Substitutions in a minibinder against a cupin domain protein

The starting design was a 69-residue minibinder with no reliably modelled position on its target, a cupin type-1 domain-containing protein from Dacrymycetaceae. All structures and effects on binding here were computed, not measured, and may be mistaken.

Target sequence, possibly one domain of the protein: MGMKRIVTGHASTCTPGKEPVVKILINGEPSYTSHANTVQIAQVWQTHGTPTHVQGEKDETEGANPNAIVVQDGSNMRWGELQPGAFVAMHRTSSVDYNIMTHGTIALVTPKEELDPSDIPTDLNDPRLEHTLASQGDVIIQRGTLHGWLNKGDVPAAWVSVILPADSYKTAEGETVKDGFWAKRSA

Starting binder: DESYSVTVEVAPDVDKRDVNLDAFYFDGDEAVVDYTYKGEAKTVRIPLSDLDANDGRVVLYPTLEGVYR

Predicted complex (target, then binder):
């Protein structure tokens, strides 16, 4: 499965006093990056600065890191798809992520108890983790939380994310939680 | 199969808010961490033996190319 992005702009000329013609700058699939043939991602759009910019015709994903998650001082819009049984390991970025399910059902995987930072589970079925299901049309808002993704279903699961940088989370005791990735490698 | 983790810190004289984690993946016998420092994309490659020796803890030195501790 895939996705199409449609990106608008304005025609570069306009009669004084008129509403400009809208130009469709992009109408097609983004560039995909595949991992293990079971996970697909794409950078859909990025913004830099606040307020952001609407002039010009540049594809803001051109030259972007294809694996980017957080864009500093801006936003990153990305698409992701997991085949049945595929997963994204437990991780944290210091960000607010707006995730909208576009197809299928995903398990959002989170700690249901306090964990030793040196022993974060790499098996997403570990009993110390909780699964929260989200289906097409549901929204998941990640607020710097440790999480993973697991497709427990029998169809592809896909979603769009808009990711904004955030300050690191501090516990009530004043400790800053660490960003990181807790992945399993096959030999 | 082996489990590996990267817990990322930054050098003491670096503001963590200038550093963002972009990606993590394995490439052969290395873990690869992509990050951004003050708008500049950077990468560090960490031998898995170093991850094991350091309990998965990595300290980034964004002002030095490819340096970690």
């Amino acid at each position: 499965m895939g996705m199409k992005r449609i990106v608008t702009g304005h025609a570069s000329t306009c009669t004084p006093g008129k509403e400009p013609v809208v130009k469709i700058l992009i109408n097609g699939e983004p560039s995909y990056t595949s991992h293990a043939n079971t996970v697909q991602i794409a950078q859909v759009w990025q913004t830099h600065g606040t307020p952001t910019h609407v002039q010009g015709e540049k594809d803001e994903t051109e030259g972007a890191n294809p694996n980017a998650i957080v864009v500093q001082d801006g936003s990153n819009m990305r698409w992701g798809e997991l085949q049945p049984g595929a997963f994204v390991a437990m991780h944290r970025t210091s960000s607010v992520d707006y995730n909208i399910m576009t197809h299928g059902t995903i398990a959002l995987v989170t700690p249901k108890e306090e964990l030793d930072p040196s022993d974060i589970p790499t098996d997403l079925n570990d009993p110390r983790l909780e699964h929260t299901l989200a289906s097409q049309g549901d929204v998941i808002i990640q607020r710097g939380t440790l999480h993973g993704w697991l497709n427990k279903g029998d169809v592809p699961a896909a979603w769009v994310s808009v990711i904004l940088p955030a300050d690191s989370y501090k516990t009530a005791e004043g400790e800053t939680v660490k960003d990181g990735f807790w992945a399993k490698r096959s030999a | 199969d082996e489990s590996y983790s990267v817990t990322v810190e930054v050098a003491p004289d670096v503001d963590k808010r200038d550093v963002n984690l972009d990606a993590f993946y394995f490439d052969g016998d290395e873990a690869v961490v992509d990050y951004t420092y003050k708008g500049e994309a950077k990468t560090v490659r960490i031998p898995l033996s170093d991850l094991d020796a350091n309990d998965g803890r990595v300290v980034l030195y964004p002002t030095l190319e490819g340096v970690y501790r």

1. The first design made L21→V and A23→I in the binder's second strand, where no contacts could yet be assigned. It underperformed the start in silico. It too lacked a dependable placement, leaving no contacts to explain the result, and the start remained the current lead.

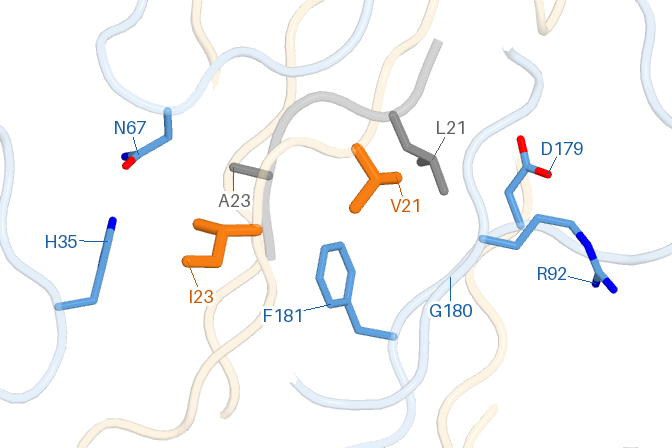
L21→V and A23→I, with old side chains gray, new ones orange, and target residues, including N67, D179 and F181, blue. Dashes in these pictures mark polar contacts in a single prediction; the discussion ignores those that don't recur across predictions.

2. E2→R in the first strand was paired with N20→S in the second, neither old residue having a known partner. This design came out far ahead in the prediction and became the current lead. The binder now had a defined position, with R2 hydrogen bonded backbone to backbone with target R185, and S20 bonded to the backbone of target V70. This comparison alone could not divide the credit.

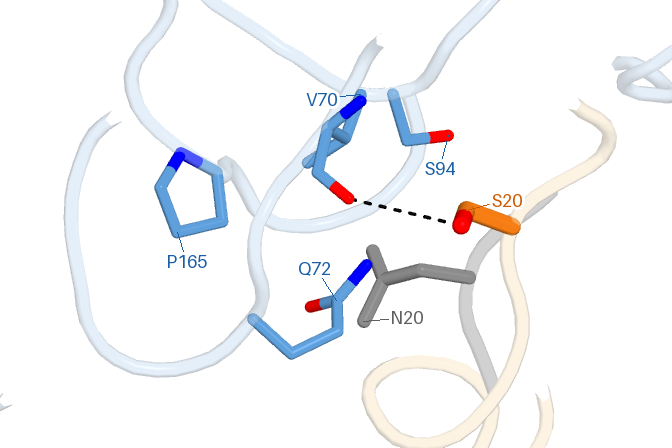
N20→S beside target V70, Q72, S94 and P165.

3. S3→D and F26→L replaced a serine hydrogen bonded to target T122 and a second-strand ring lying against target A183, K184 and R185. The prediction put the pair far behind the current lead. No credible placement remained; losing either the hydroxyl or the broad aromatic face may have been responsible.

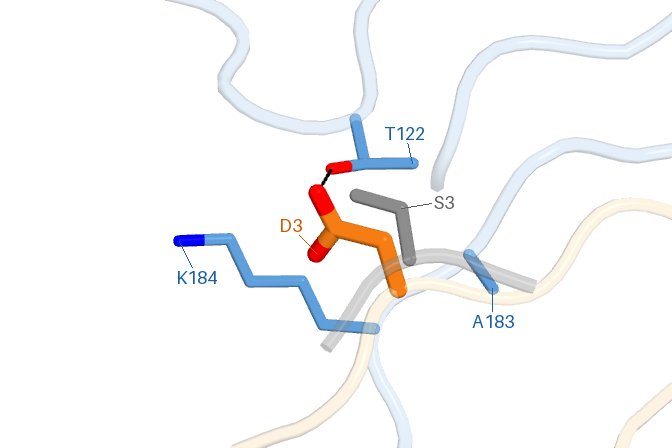
S3→D near target T122, A183 and K184.

4. R2→E restored the original residue where the backbone paired with target R185. It outperformed the current lead in silico and was kept. E2 retained the pairing and added a salt bridge to that arginine, suggesting that opposite charges suited the site, although binder T36 lost its bond to target N65. Only N20→S now differed from the start, so that substitution sufficed to give a defined pose.

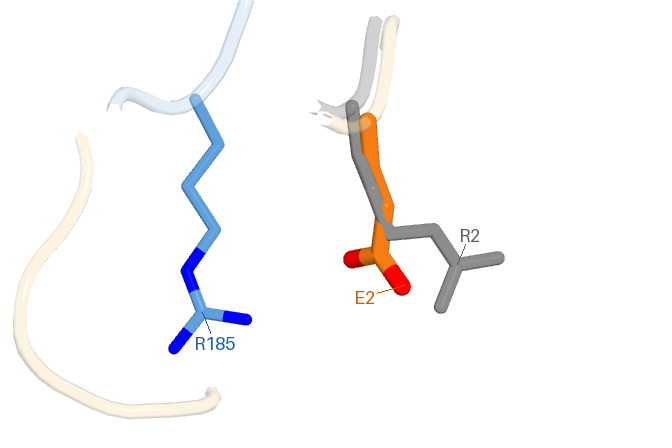
R2→E next to target R185.

5. V8→L altered a first-strand residue backbone-paired with target D179, and D55→G a loop residue without lasting target contact. The design came out ahead in the prediction, and both substitutions were carried forward. L8 kept the pairing and also rested against target D179, while binder D34 gained a hydrogen bond to target N67. Leucine's longer reach may have helped, but G55, still without a steady partner, could also have contributed.

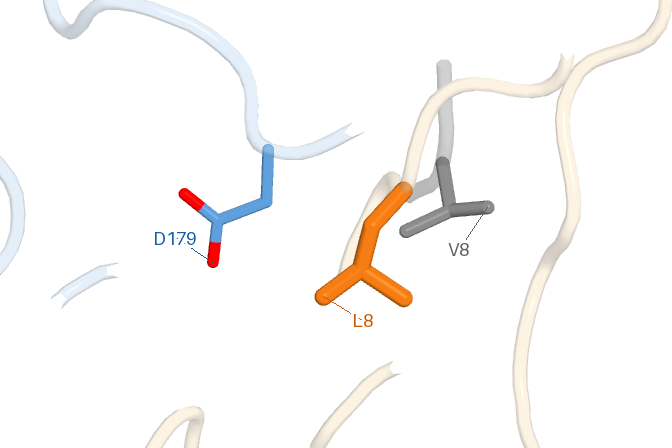
V8→L beside target D179.

6. F24→Y added a hydroxyl to a second-strand ring resting on target F181 and A183. In silico, it underperformed by a wide margin. Y24 touched target I69, H91 and F181 and hydrogen bonded to the histidine, but left A183. Binder S20 and L21 found new contacts, while the bonds from V19 to target Q72 and S20 to target V70 vanished, as did L8's packing. Accommodating the hydroxyl probably disturbed the strand's fit.

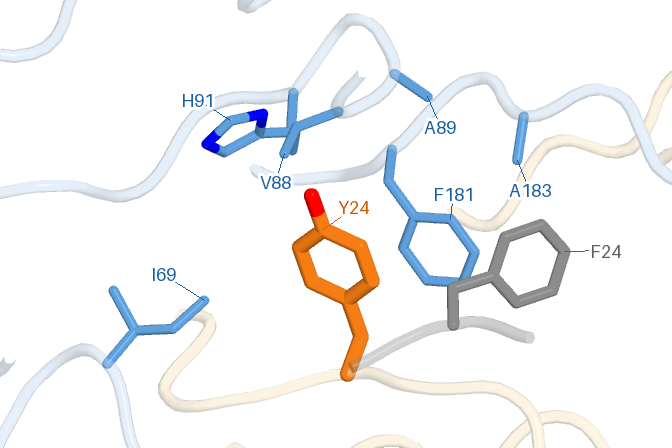
F24→Y among target I69, H91, F181 and A183.

7. R17→F removed a loop salt bridge to target D167, and F26→Y modified the ring over target A183 to R185. The pair came out behind in the prediction. F17 lay against target P165, A166 and D167, while Y26 and K16 bonded to the backbones of target A183 and A166, respectively. These gains may not have repaid the lost charge pair or the cost of taking a hydroxyl out of water.

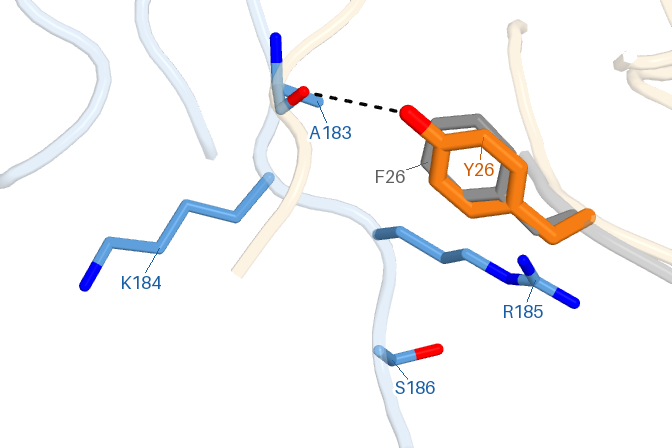
F26→Y alongside target A183 to S186.

8. S20→L and F26→D replaced the serine bonded to target V70 and the ring covering target A183 to R185. This design heavily underperformed in silico. The binder shifted, with L20 against target Q72, D26 only grazing target S186, and R17's salt bridge gone. Leucine's side chain cannot hydrogen bond and aspartate offers little nonpolar surface, so two anchors were probably lost together.

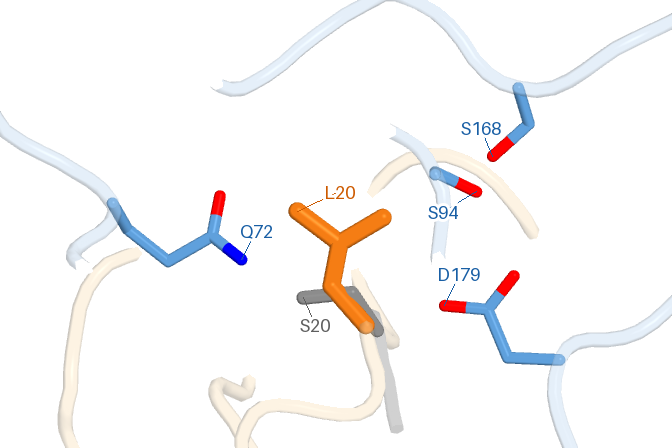
S20→L near target Q72, S94, S168 and D179, with the old binder laid onto the new pose.

9. V6→E changed a first-strand residue that paired with and leaned on target F181; D22→E lengthened a second-strand residue bonded to target N65 and touching N67 and A68. The result fell far behind in the prediction. The binder could no longer be placed reliably, perhaps because a charge sat poorly against the aromatic ring, or because E22 overreached its partner.

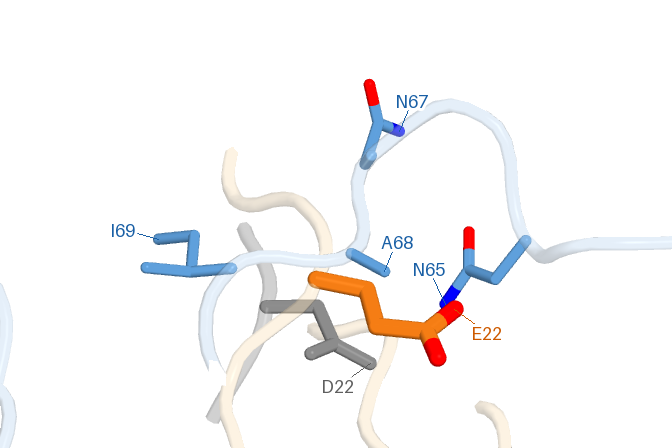
D22→E near target N65, N67 and A68, with the variant laid onto the earlier design's pose.

10. In the first strand, S5→F enlarged a residue against target W182, and E9→S shortened one salt bridged to target K178. Together they underperformed in silico. F5 reached target S118 as well as W182, and S9 hydrogen bonded to the lysine. Losing the charge attraction may have outweighed the added packing.

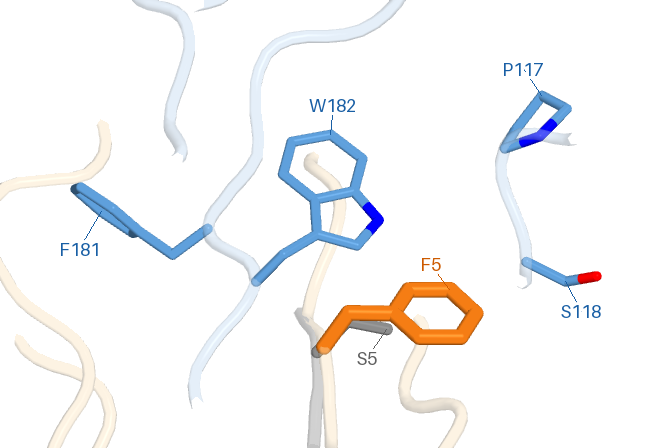
S5→F with target P117, S118, F181 and W182.

11. E2→Q and S3→F changed neighbours bonded to target R185 and T122, respectively. The prediction placed this design behind the current lead. Q2 preserved the backbone pairing, while F3 lay against target T122 and K184 without a hydrogen bond. Binder F26 lost touch with target A183, possibly through crowding by the new ring.

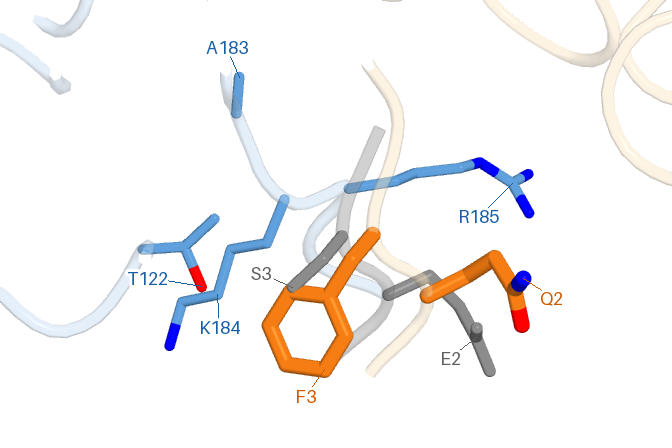
S3→F and E2→Q near target T122, K184 and R185.

12. S20→N returned asparagine to the position bonded to the backbone of target V70. The design came out about level in the prediction, and serine stayed. N20 kept that bond, packed against the valine and bonded to target Q72, while binder D22 lost contact with target N67. Serine's earlier advantage apparently depended on context, fading with L8 and G55 present.

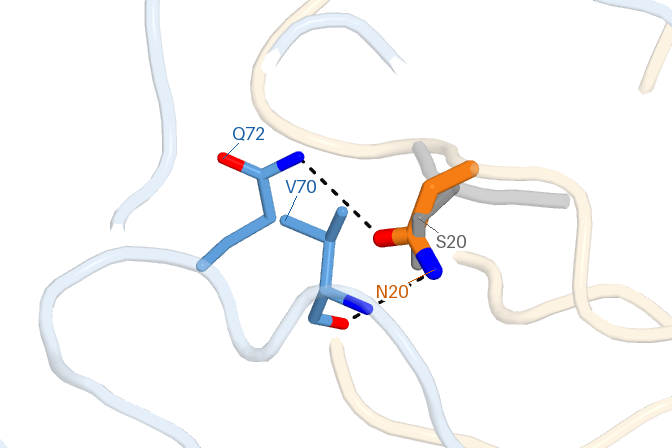
S20→N beside target V70 and Q72.

13. L8→V shortened the residue against target D179, and F26→Y added a hydroxyl over target A183 to R185. The combination underperformed badly in silico. No trustworthy pose emerged. Since V8 had allowed one earlier, the tyrosine or the combination seemed a likelier cause than valine alone.

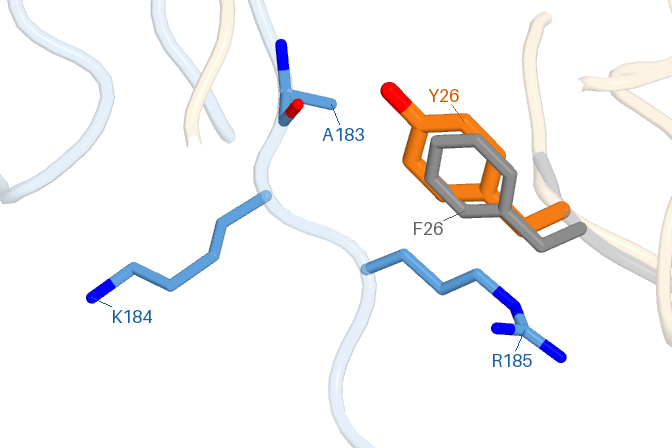
F26→Y near target A183, K184 and R185, with the variant laid onto the earlier design's pose.

14. F26→Y, on that same patch, was combined with D34→V, at a third-strand residue hydrogen bonded to target N67. This design came out far behind in the prediction. Y26 kept the packing and bonded to the backbone of target A183, but V34 only brushed target N65 and N67. L8's packing and S20's bond also disappeared, suggesting a wider loosening that neither substitution could be singled out for.

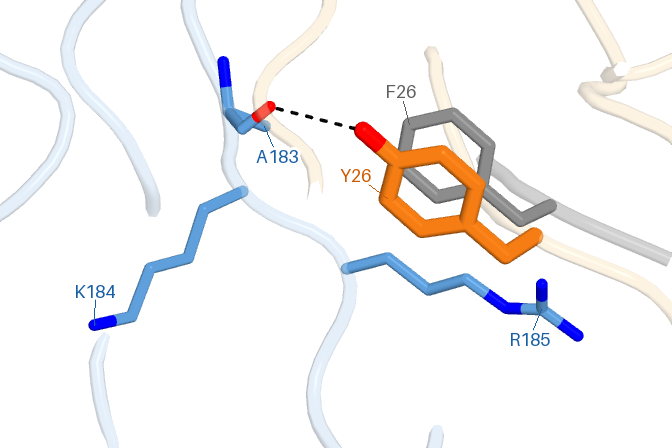
F26→Y against target A183, K184 and R185.

15. L8→P replaced the residue backbone-paired with target D179, and A23→F enlarged one that scarcely met target N67 and F181. In silico, the design underperformed severely. P8 still touched target D179 but lost the pairing, and F23 reached target H35. Proline lacks a backbone NH, a plausible cause, although the bulk of F23 may also have mattered.

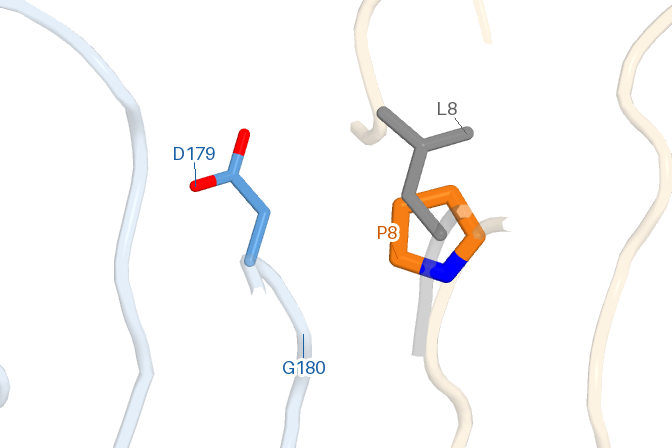
L8→P beside target D179 and G180.

16. E2→Y and D29→Y replaced a residue backbone-paired with target R185 and a loop residue that just grazed it. The prediction was essentially unchanged, and neither was kept. Both tyrosines repeated the old contacts, which apparently owed little to these side chains; E2's earlier salt bridge was already absent in the current lead.

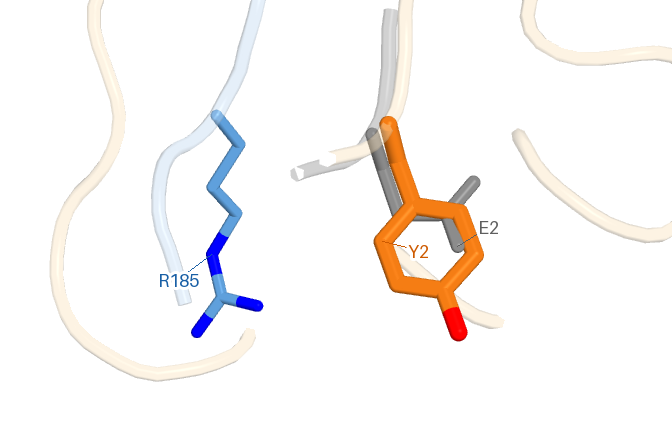
E2→Y next to target R185.

17. E9→Q neutralized the salt-bridge partner of target K178, and A41→V enlarged a fourth-strand residue against target N65. In silico, this design roughly matched the current lead, which stayed. Q9 hardly reached the lysine, and V41 kept alanine's contact. Either the salt bridge mattered little or valine offset its loss.

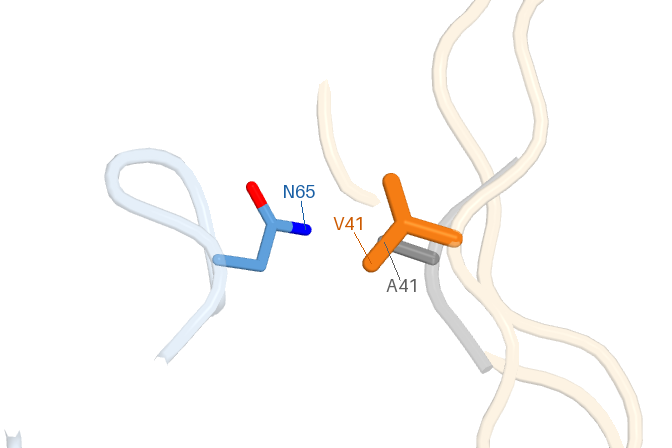
A41→V beside target N65.

18. S20→N changed the serine bonded to target V70, and F24→L the ring on target F181 and A183. The pair came out behind in the prediction. N20 bonded to target V70 and Q72, while L24 touched only target F181, on which binder V6 no longer packed. Because S20→N alone had been neutral, losing the ring was the likelier cause.

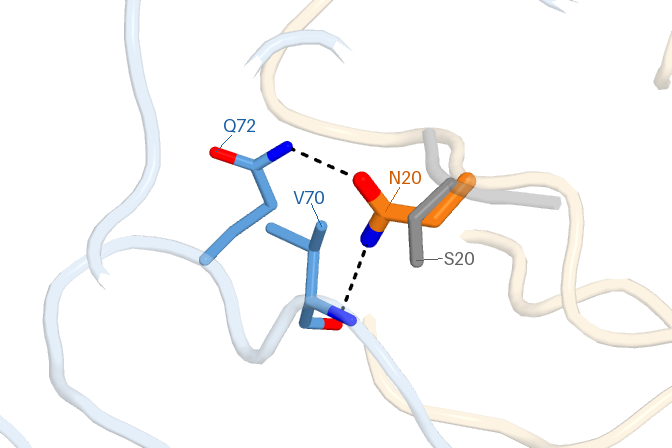
S20→N with target V70 and Q72.

The best overall was design 5, which carried V8→L, N20→S and D55→G. It far outperformed the start in silico and had a confidently predicted interface.

Final binder: DESYSVTLEVAPDVDKRDVSLDAFYFDGDEAVVDYTYKGEAKTVRIPLSDLDANGGRVVLYPTLEGVYR

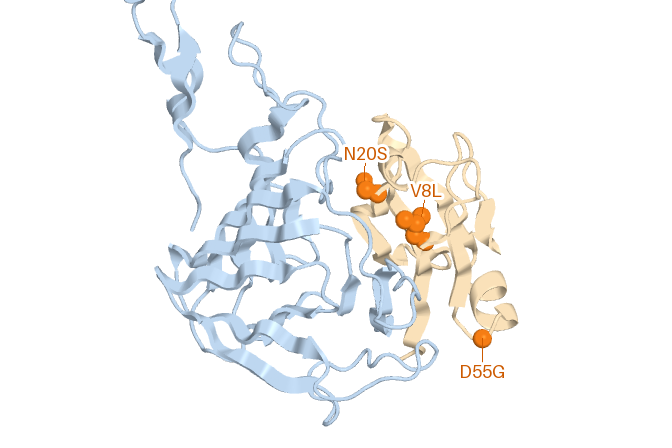
The whole final complex, with the target pale blue, the binder pale orange, and side chains that differ from the start as orange spheres.

Against this target, the predictions favored a first strand that paired through the backbones of binder positions 2, 4, 6 and 8 with target R185, A183, F181 and D179. Position 2 tolerated different side chains, while the best design had nonpolar valine at 6 and leucine at 8. On the second strand, L21, F24 and F26 covered the same target stretch, with phenylalanine preferred at 24 and apparently at 26, which was never changed alone.

Around that core, the predictions favored polar partners for the target's loops: serine or, in the final context, asparagine at 20 for target V70, S3 for target T122, D22 and D34 for target N65 and N67, and R17 for target D167. They most directly disfavored tyrosine at 24. Paired substitutions also argued, less decisively, against proline in the pairing strand, a charge at 6, replacing F26, and trading those polar contacts for nonpolar bulk.